Reading a nanobody interface by substitution

A lone tryptophan sits on a helix at this binding site, near a loop bearing an arginine, an aspartate and a phenylalanine. The target is a cyclic-phosphate processing receiver domain-containing protein from Pseudomonadota, possibly just one domain of it, and the binder is a nanobody. Every structure and outcome here is a computer model's view, with no laboratory measurement behind it.

Target: MKVFLDDERATPEGWTRAYWPNEAIRLLETGVVEELSLDHELGDDERGTGYDVILWIEEAVALRDFRPAQIFVHSGKLASA

Starting nanobody: QVQLQESGGGLVQAGGSLRLSCAASGTTISGYPMGWYRQAPGKERELVAGITDDGTAGYADSVKSRFTISRDNAKNTVYLQMNSLKPEDTAVYYCAAGSSTYLRWMYWGQGTQVTVSS

Predicted complex (target, then binder):
């Protein structure tokens, strides 16, 4: 599964949309997410929503034995696997 | 103590459907993520579908739109509905249960054979 976390851009073909960090996190918890593409606004002054997903992943790998997905950042073009 | 028992496997023609069931005993599944793995001869075991305790489902790209995972917490059972089956879906299918604390598979069933003929 490929997850696209963005609240504005159109979802690329073959990708699953998540609008918010909690939606992306729930999908990650299924275990089938192999690729995650995050909005380039991560780490913005308002602590962009994608940053919360990165923090969740780091904790899950360290404390919960989670196997991490490949993480990409997108802007005007979708990052590839 | 905790046991998972798969059923519903068998021989089916390509394009056909099967519904696998996984009955749990020794615990309730209501707080645990559940998953279906498969292993074809000579291949590594792969996760084809997962479902969180709150019902969020995810699918491997190879089975997306053809397979549906669901859970019935009242029956302590998880299901895999497999539609539009292909010969490459031939494998032993395993049910797995996770942990409320860890995002790893703690318990495994013995597997049920699915064979898809062309």
């Amino acid at each position: 599964m490929k997850v696209f976390l963005d609240d504005e851009r159109a979802t690329p073909e073959g990708w699953t949309r998540a609008y918010w960090p909690n939606e992306a996190i729930r999908l990650l918890e299924t275990g089938v997410v192999e690729e995650l593409s995050l909005d380039h606004e991560l780490g913005d002054d308002e602590r962009g929503t994608g940053y919360d997903v990165i923090l969740w992943i780091e904790e899950a790998v360290a404390l919960r034995d989670f196997r991490p997905a490949q993480i990409f950042v997108h802007s005007g073009k979708l990052a590839s696997a | 103590q905790v046991q998972l028992q798969e059923s519903g496997g068998g021989l089916v023609q390509a394009g056909g459907s099967l519904r696998l069931s996984c009955a749990a005993s020794g615990t309730t599944i209501s707080g645990y993520p559940m998953g279906w793995y498969r292993q074809a001869p000579g291949k590594e075991r792969e996760l084809v579908a997962g479902i969180t305790d709150d019902g969020t489902a995810g699918y491997a790209d190879s089975v997306k739109s053809r397979f549906t995972i669901s859970r019935d917490n009242a029956k302590n059972t998880v299901y895999l509905q497999m539609n539009s089956l292909k010969p490459e879906d031939t494998a032993v299918y395993y049910c797995a249960a996770g942990s409320s604390t860890y995002l790893r598979w703690m318990y495994w069933g013995q597997g049920t054979q699915v064979t898809v003929s062309s």

Numbering runs sequentially along each chain and follows no antibody scheme. The binder's CDR3 loop meets the tryptophan, target W56, along with target R64, D65 and F66. Its CDR2 lies against target R26, E29 and T30, and its framework L47 rests on target G31 and V32.

Substitutions are always in the binder. Each candidate is built from and compared with the reference, the best design so far, which is initially the starting nanobody.

1. Might the S100P and L103F candidate be expected to bind more poorly? Binder S100 has no steady contact, while L103 packs against target W56, R64 and F66 and shares a backbone hydrogen bond with R64. Prediction: No; it should bind far better, and it becomes the reference. F103 keeps those contacts and adds target E29, although binder T101 loses its backbone hydrogen bond to R64. The larger ring may fill the site better, and P100, still without steady contact, may stiffen the loop. Their shares cannot be separated.

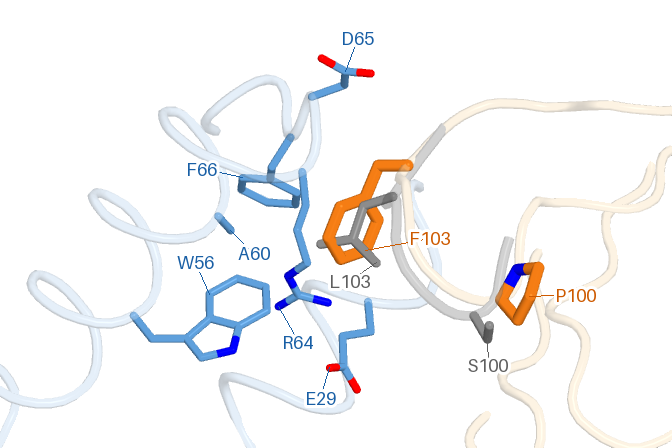
L103F and S100P near target E29, W56, R64 and F66, with old side chains gray, new ones orange and target residues blue. These views use one predicted model apiece and draw its polar contacts as dashes; the discussion ignores those that don't recur across predictions.

2. Is modelled binding impaired by T52D and T56Y? Binder T52 rests on target E29 and T30, and binder T56 on target R26 and L27. Prediction: Yes, severely. The model cannot place this candidate with confidence. An aspartate beside E29 may be repelled, and tyrosine may be too bulky for its spot.

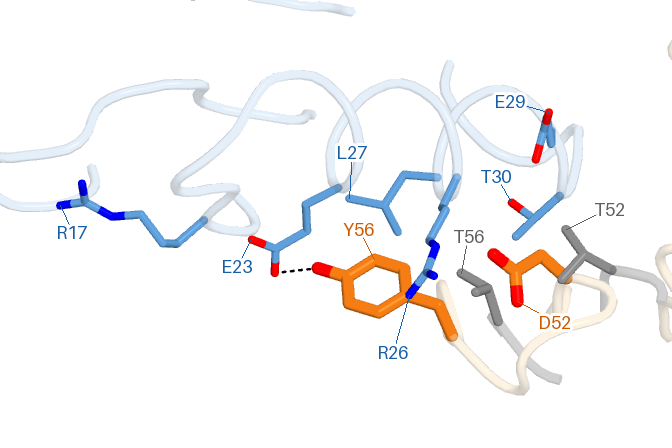
T56Y and T52D with target R26, L27, E29 and T30.

3. Do P33H and S99T weaken or strengthen the predicted association? Neither original residue, in CDR1 and CDR3 respectively, touches the target steadily. Prediction: They weaken it. H33 grazes target E29 and T99 finds no steady partner. Binder T52 gains a hydrogen bond to target R26, and P100 a backbone one to target R64, so the contacts do not explain the decline.

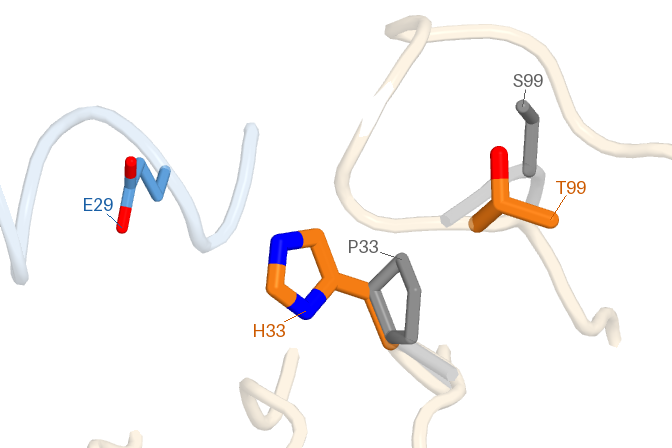
P33H and S99T with target E29.

4. What do D53N, G58A, T101N and Y102H do to the computed strength of the complex? Binder D53 has no steady partner, and G58 grazes target M1, T30 and V32. T101 brushes target R64, and Y102 packs against it. Prediction: They weaken it greatly. No reliable pose emerges, leaving no contacts to show which substitution is responsible.

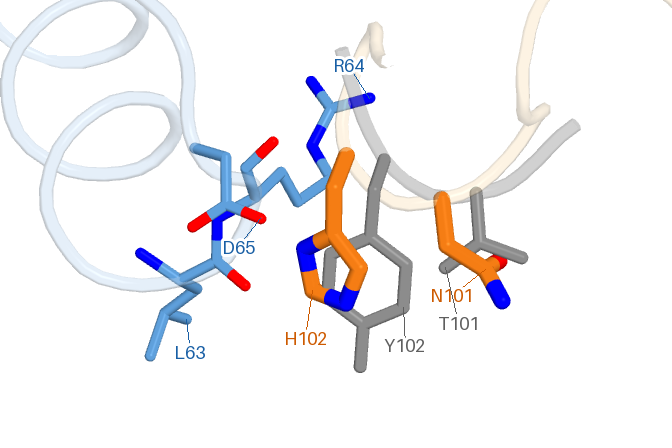
Y102H and T101N overlaid on the reference pose, by target L63, R64 and D65.

5. Might Y59S, G98R, T101S and Y102T be expected to give poorer binding? Binder Y59 brushes target M1 and V32, G98 has no steady contact, T101 grazes target R64, and Y102 leans on it. Prediction: No; binding should improve, and all four pass into the new reference. R98 forms a salt bridge with target E29 and a hydrogen bond to its backbone, despite nearing the positive R64. S101 restores the backbone bond to R64, while T102 and S59 keep their predecessors' contacts. Binder D61 gains packing and a hydrogen bond at target M1 but approaches the like-charged E35, and binder K64 loses a hydrogen bond to target T16. The new charge pair is a plausible contributor, though it is not isolated.

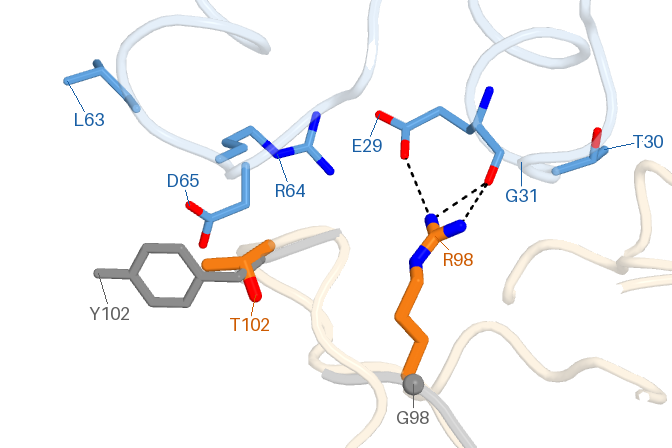
Y102T and G98R with target E29, T30, G31 and R64.

6. Is predicted binding impaired by R98S and F103I? Binder R98 pairs with target E29, and F103 contacts target E29, W56, R64 and F66. Prediction: Yes, greatly. S98 has no steady partner, I103 retains only W56 and F66, and binder T102 comes away from R64. The shorter side chains seem to release E29 and R64 together.

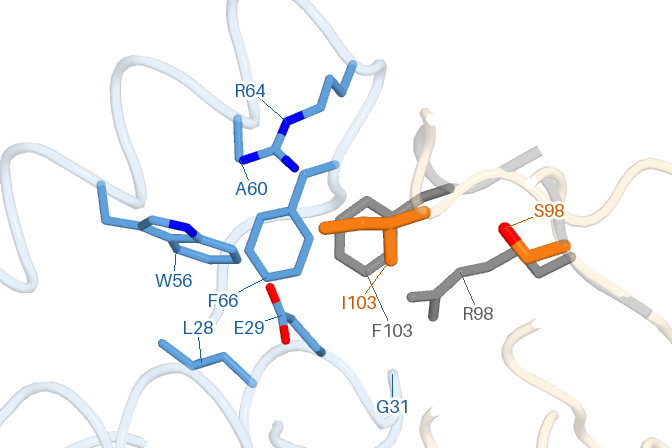
F103I and R98S with target E29, W56, R64 and F66.

7. Do T102Q and F103W weaken or strengthen the modelled association? Binder T102 lies against target R64, and F103 sits among target E29, W56, R64 and F66. Prediction: They weaken it. Q102 hydrogen-bonds to the backbone of target L63. W103 keeps E29, F66 and the backbone bond, but trades packing on W56 and R64 for target G31 and D65. Binder S101 loses its bond to R64, and binder R104 its packing on D65. The larger ring may not fit where phenylalanine does.

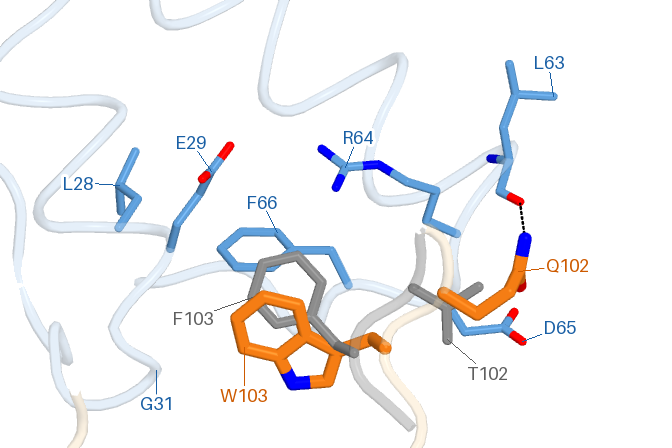
F103W and T102Q with target E29, G31, L63, R64, D65 and F66.

8. What do R98E and F103L do to the predicted strength of the complex? Binder R98 and F103 both touch target E29, and F103 also meets target W56, R64 and F66. Prediction: They weaken it sharply. The binder finds no convincing placement. Leucine serves at 103 in the starting design, so suspicion falls more on a glutamate facing the negative E29.

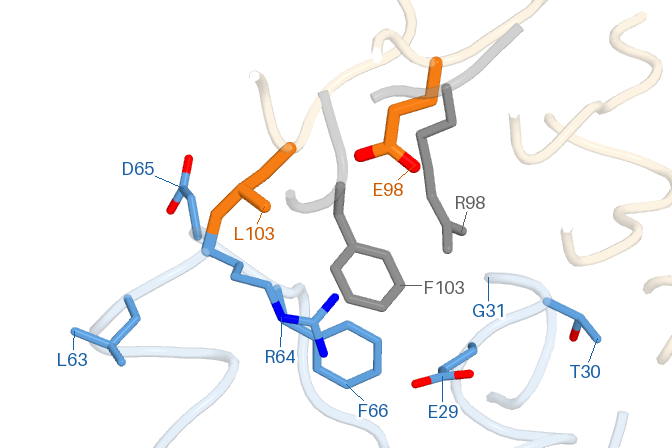
F103L and R98E with target E29, R64, D65 and F66.

9. Might T56I, S101E, T102S and F103Y be expected to bind more poorly? Binder T56 contacts target R26 and L27. The other three all meet target R64, with F103 also against target E29, W56 and F66. Prediction: Yes, poorer binding is expected. I56 and Y103 preserve the old contacts, and Y103 adds a hydrogen bond to E29. Yet binder R98 loses its salt bridge there, binder T52 leaves target T30, and E101 and S102 only skim R64. The tyrosine hydroxyl may compete with R98 for E29.

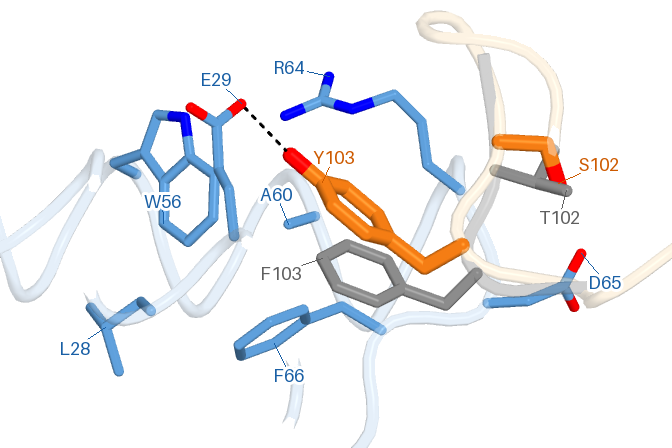
F103Y and T102S with target E29, W56, R64, D65 and F66.

10. Is computed binding impaired by T52K and S101R? Binder T52 sits on target E29 and T30, and S101 makes a backbone hydrogen bond to target R64. Prediction: Yes, heavily. No dependable pose results. Lysine might seem suited to E29, but it may lack room, and R101 brings a positive charge toward R64.

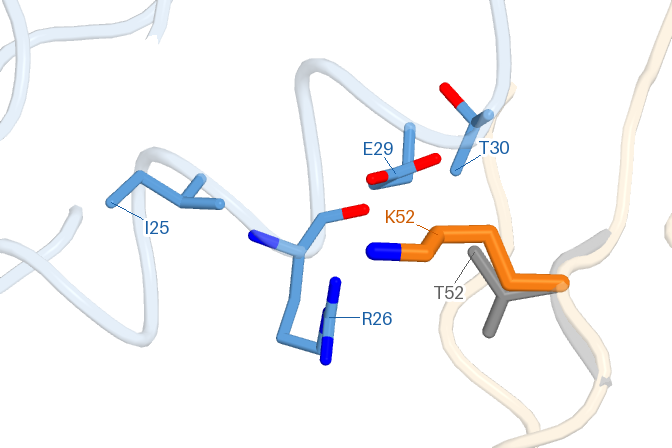
T52K overlaid on the reference pose, by target R26, E29 and T30.

11. Do G50T, T52N, G58Y and S101Q weaken or strengthen the expected association? Binder G50 and G58 graze target T30 and V32, with G58 also near target M1. T52 packs against target E29 and T30, and S101 bonds to target R64. Prediction: They weaken it greatly. The model settles on no arrangement. All four add bulk, and the glycines may leave space needed for a close approach.

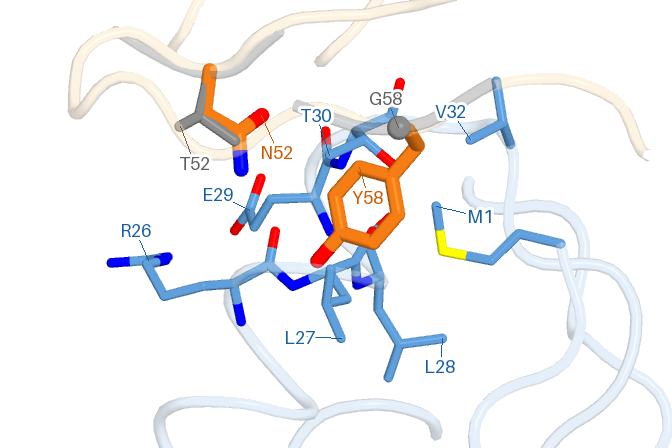
T52N and G58Y overlaid on the reference pose, by target M1, E29, T30 and V32.

12. What do G50S, T56E, S101A and R104Q do to the modelled complex? Binder G50 brushes target T30 and V32, T56 rests on target R26 and L27, S101 bonds to target R64, and R104 forms a salt bridge with target D65. Prediction: They weaken it considerably. The placement becomes uncertain. Glutamine cannot supply the charge that pairs with D65, although the other substitutions may matter as much.

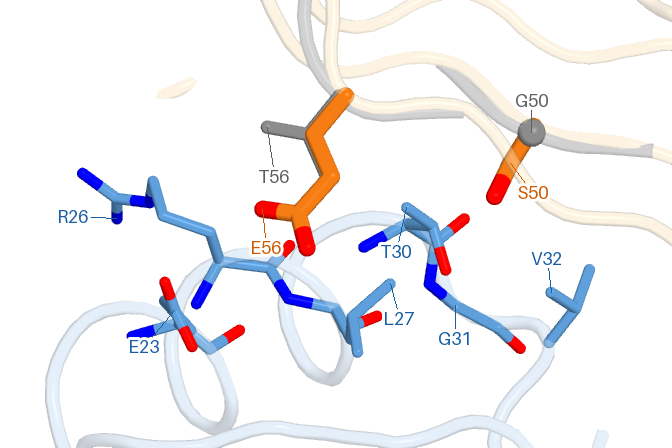
T56E and G50S overlaid on the reference pose, by target R26, L27, T30 and V32.

13. Might G50S, G58K, T102S and F103I be expected to bind more poorly? The two binder glycines skim target T30 and V32, T102 packs against target R64, and F103 spans target E29, W56, R64 and F66. Prediction: Yes, far poorer binding is expected. There is no trustworthy pose. Crowding at the glycines and loss of the ring are both plausible causes.

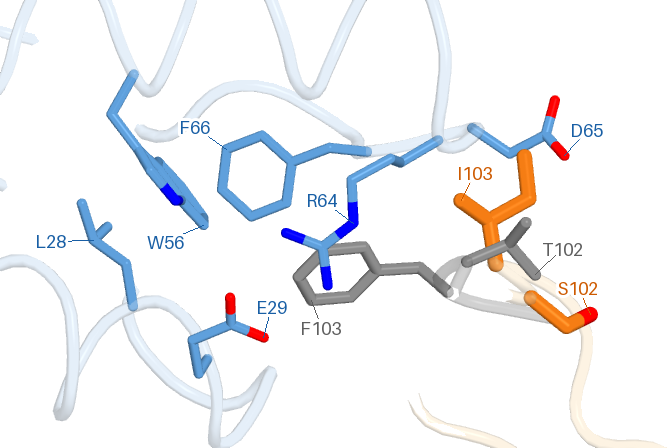
F103I and T102S overlaid on the reference pose, by target E29, W56, R64 and F66.

14. Is predicted binding impaired by T52I, D54T, S59N and S101P? Binder T52 lies on target E29 and T30, D54 grazes target R26, S59 grazes target M1 and V32, and S101 bonds to target R64. Prediction: Yes, severely. The binder cannot be confidently positioned. Proline lacks a backbone NH and restricts the loop, which may disturb the bond to R64.

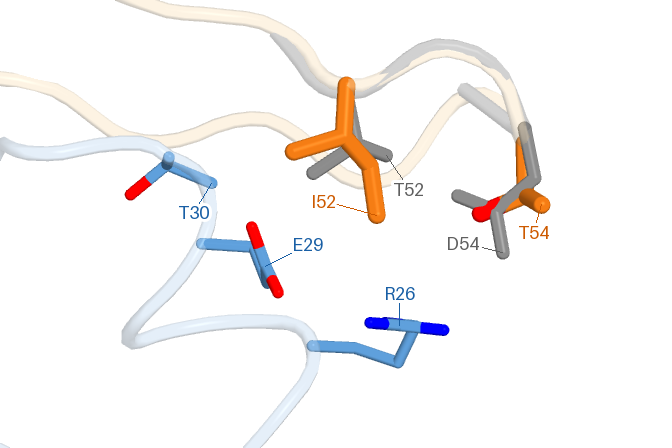
T52I and D54T overlaid on the reference pose, by target R26, E29 and T30.

15. Do T52M, D54T, T56S and F103D weaken or strengthen the computed association? Binder T52, D54 and T56 line the target helix at R26, L27, E29 and T30, while F103 meets target E29, W56, R64 and F66. Prediction: They weaken it greatly. No credible pose appears. Aspartate probably suits neither the two aromatic neighbors nor the acidic E29.

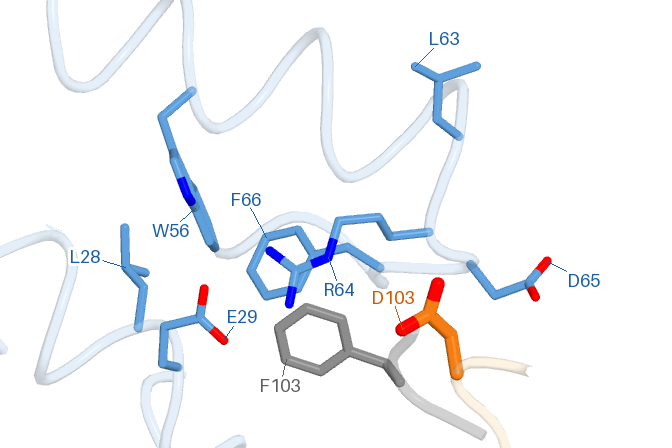
F103D overlaid on the reference pose, by target E29, W56, R64 and F66.

16. What do G50I, S59D, R98E and F103V do to the expected strength of the complex? Binder G50 and S59 lightly touch target V32, R98 pairs with target E29, and F103 packs against target E29, W56, R64 and F66. Prediction: They weaken it sharply. The model offers no firm placement. As in candidate 8, charge reversal accompanies loss of the ring, and both may contribute.

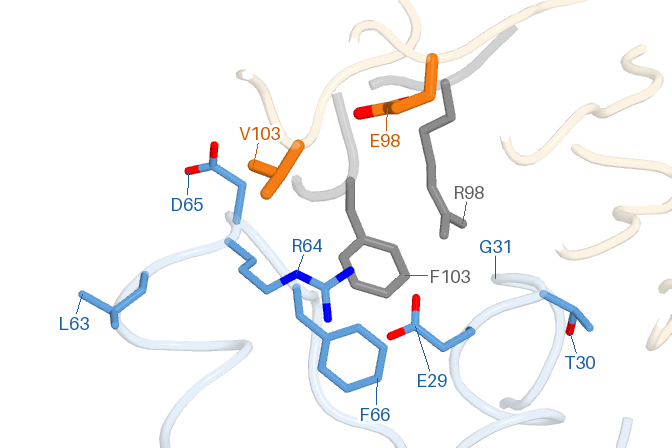
F103V and R98E overlaid on the reference pose, by target E29, R64 and F66.

17. Might R98K, S101T, T102S and M106E be expected to bind more poorly? Binder R98 holds both the side chain and backbone of target E29, S101 and T102 meet target R64, and M106 has no steady contact. Prediction: Yes, poorer binding is expected. K98 keeps the backbone bond but lacks the salt bridge, and T101 only brushes R64. S102 still packs there, and E106 finds no steady partner. Arginine's broad, forked tip may engage both parts of E29 more readily than lysine can.

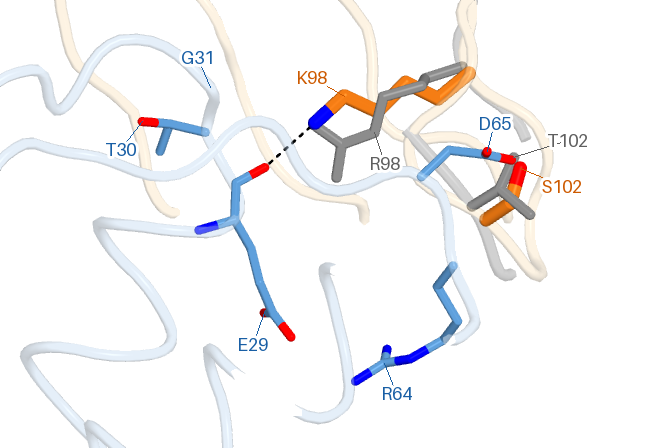
R98K and T102S with target E29, R64 and D65.

The best design overall is candidate 5, carrying Y59S, G98R, S100P, T101S, Y102T and L103F. It is predicted to bind far better than the starting nanobody, though its modelled interface is only moderately confident.

Final nanobody: QVQLQESGGGLVQAGGSLRLSCAASGTTISGYPMGWYRQAPGKERELVAGITDDGTAGSADSVKSRFTISRDNAKNTVYLQMNSLKPEDTAVYYCAARSPSTFRWMYWGQGTQVTVSS

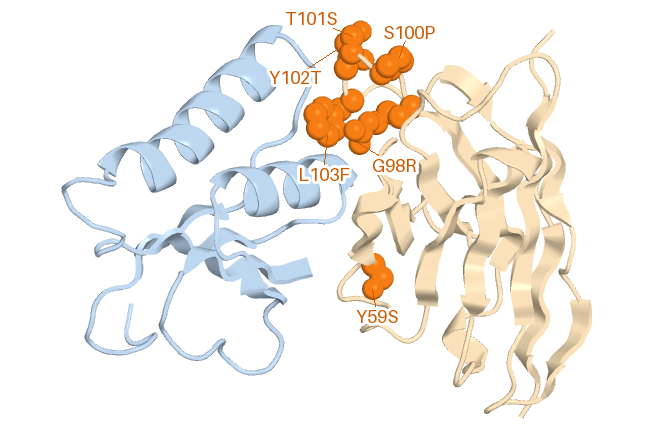
The final complex, with the target pale blue, the binder pale orange and side chains that differ from the start as orange spheres.

What does this target want from a binder? Since every candidate combines substitutions, each preference is an inference. The predictions favor an interface carried by CDR3: phenylalanine at 103 among target E29, W56, R64 and F66, arginine at 98 for target E29, and arginine at 104 for target D65. They favor serine at 101 and threonine at 102 along target R64, following proline at 100.

Around that core, they favor compact threonines at binder 52 and 56 against the target helix and glycines at 50 and 58. In the framework, binder L47 covers target G31 and V32, while D61 meets target M1 and pairs with K2 despite nearby acids. The predictions argue against acidic side chains facing target E29, added bulk at the CDR2 glycines, and smaller, larger or more polar replacements for F103, even when those bring a new hydrogen bond.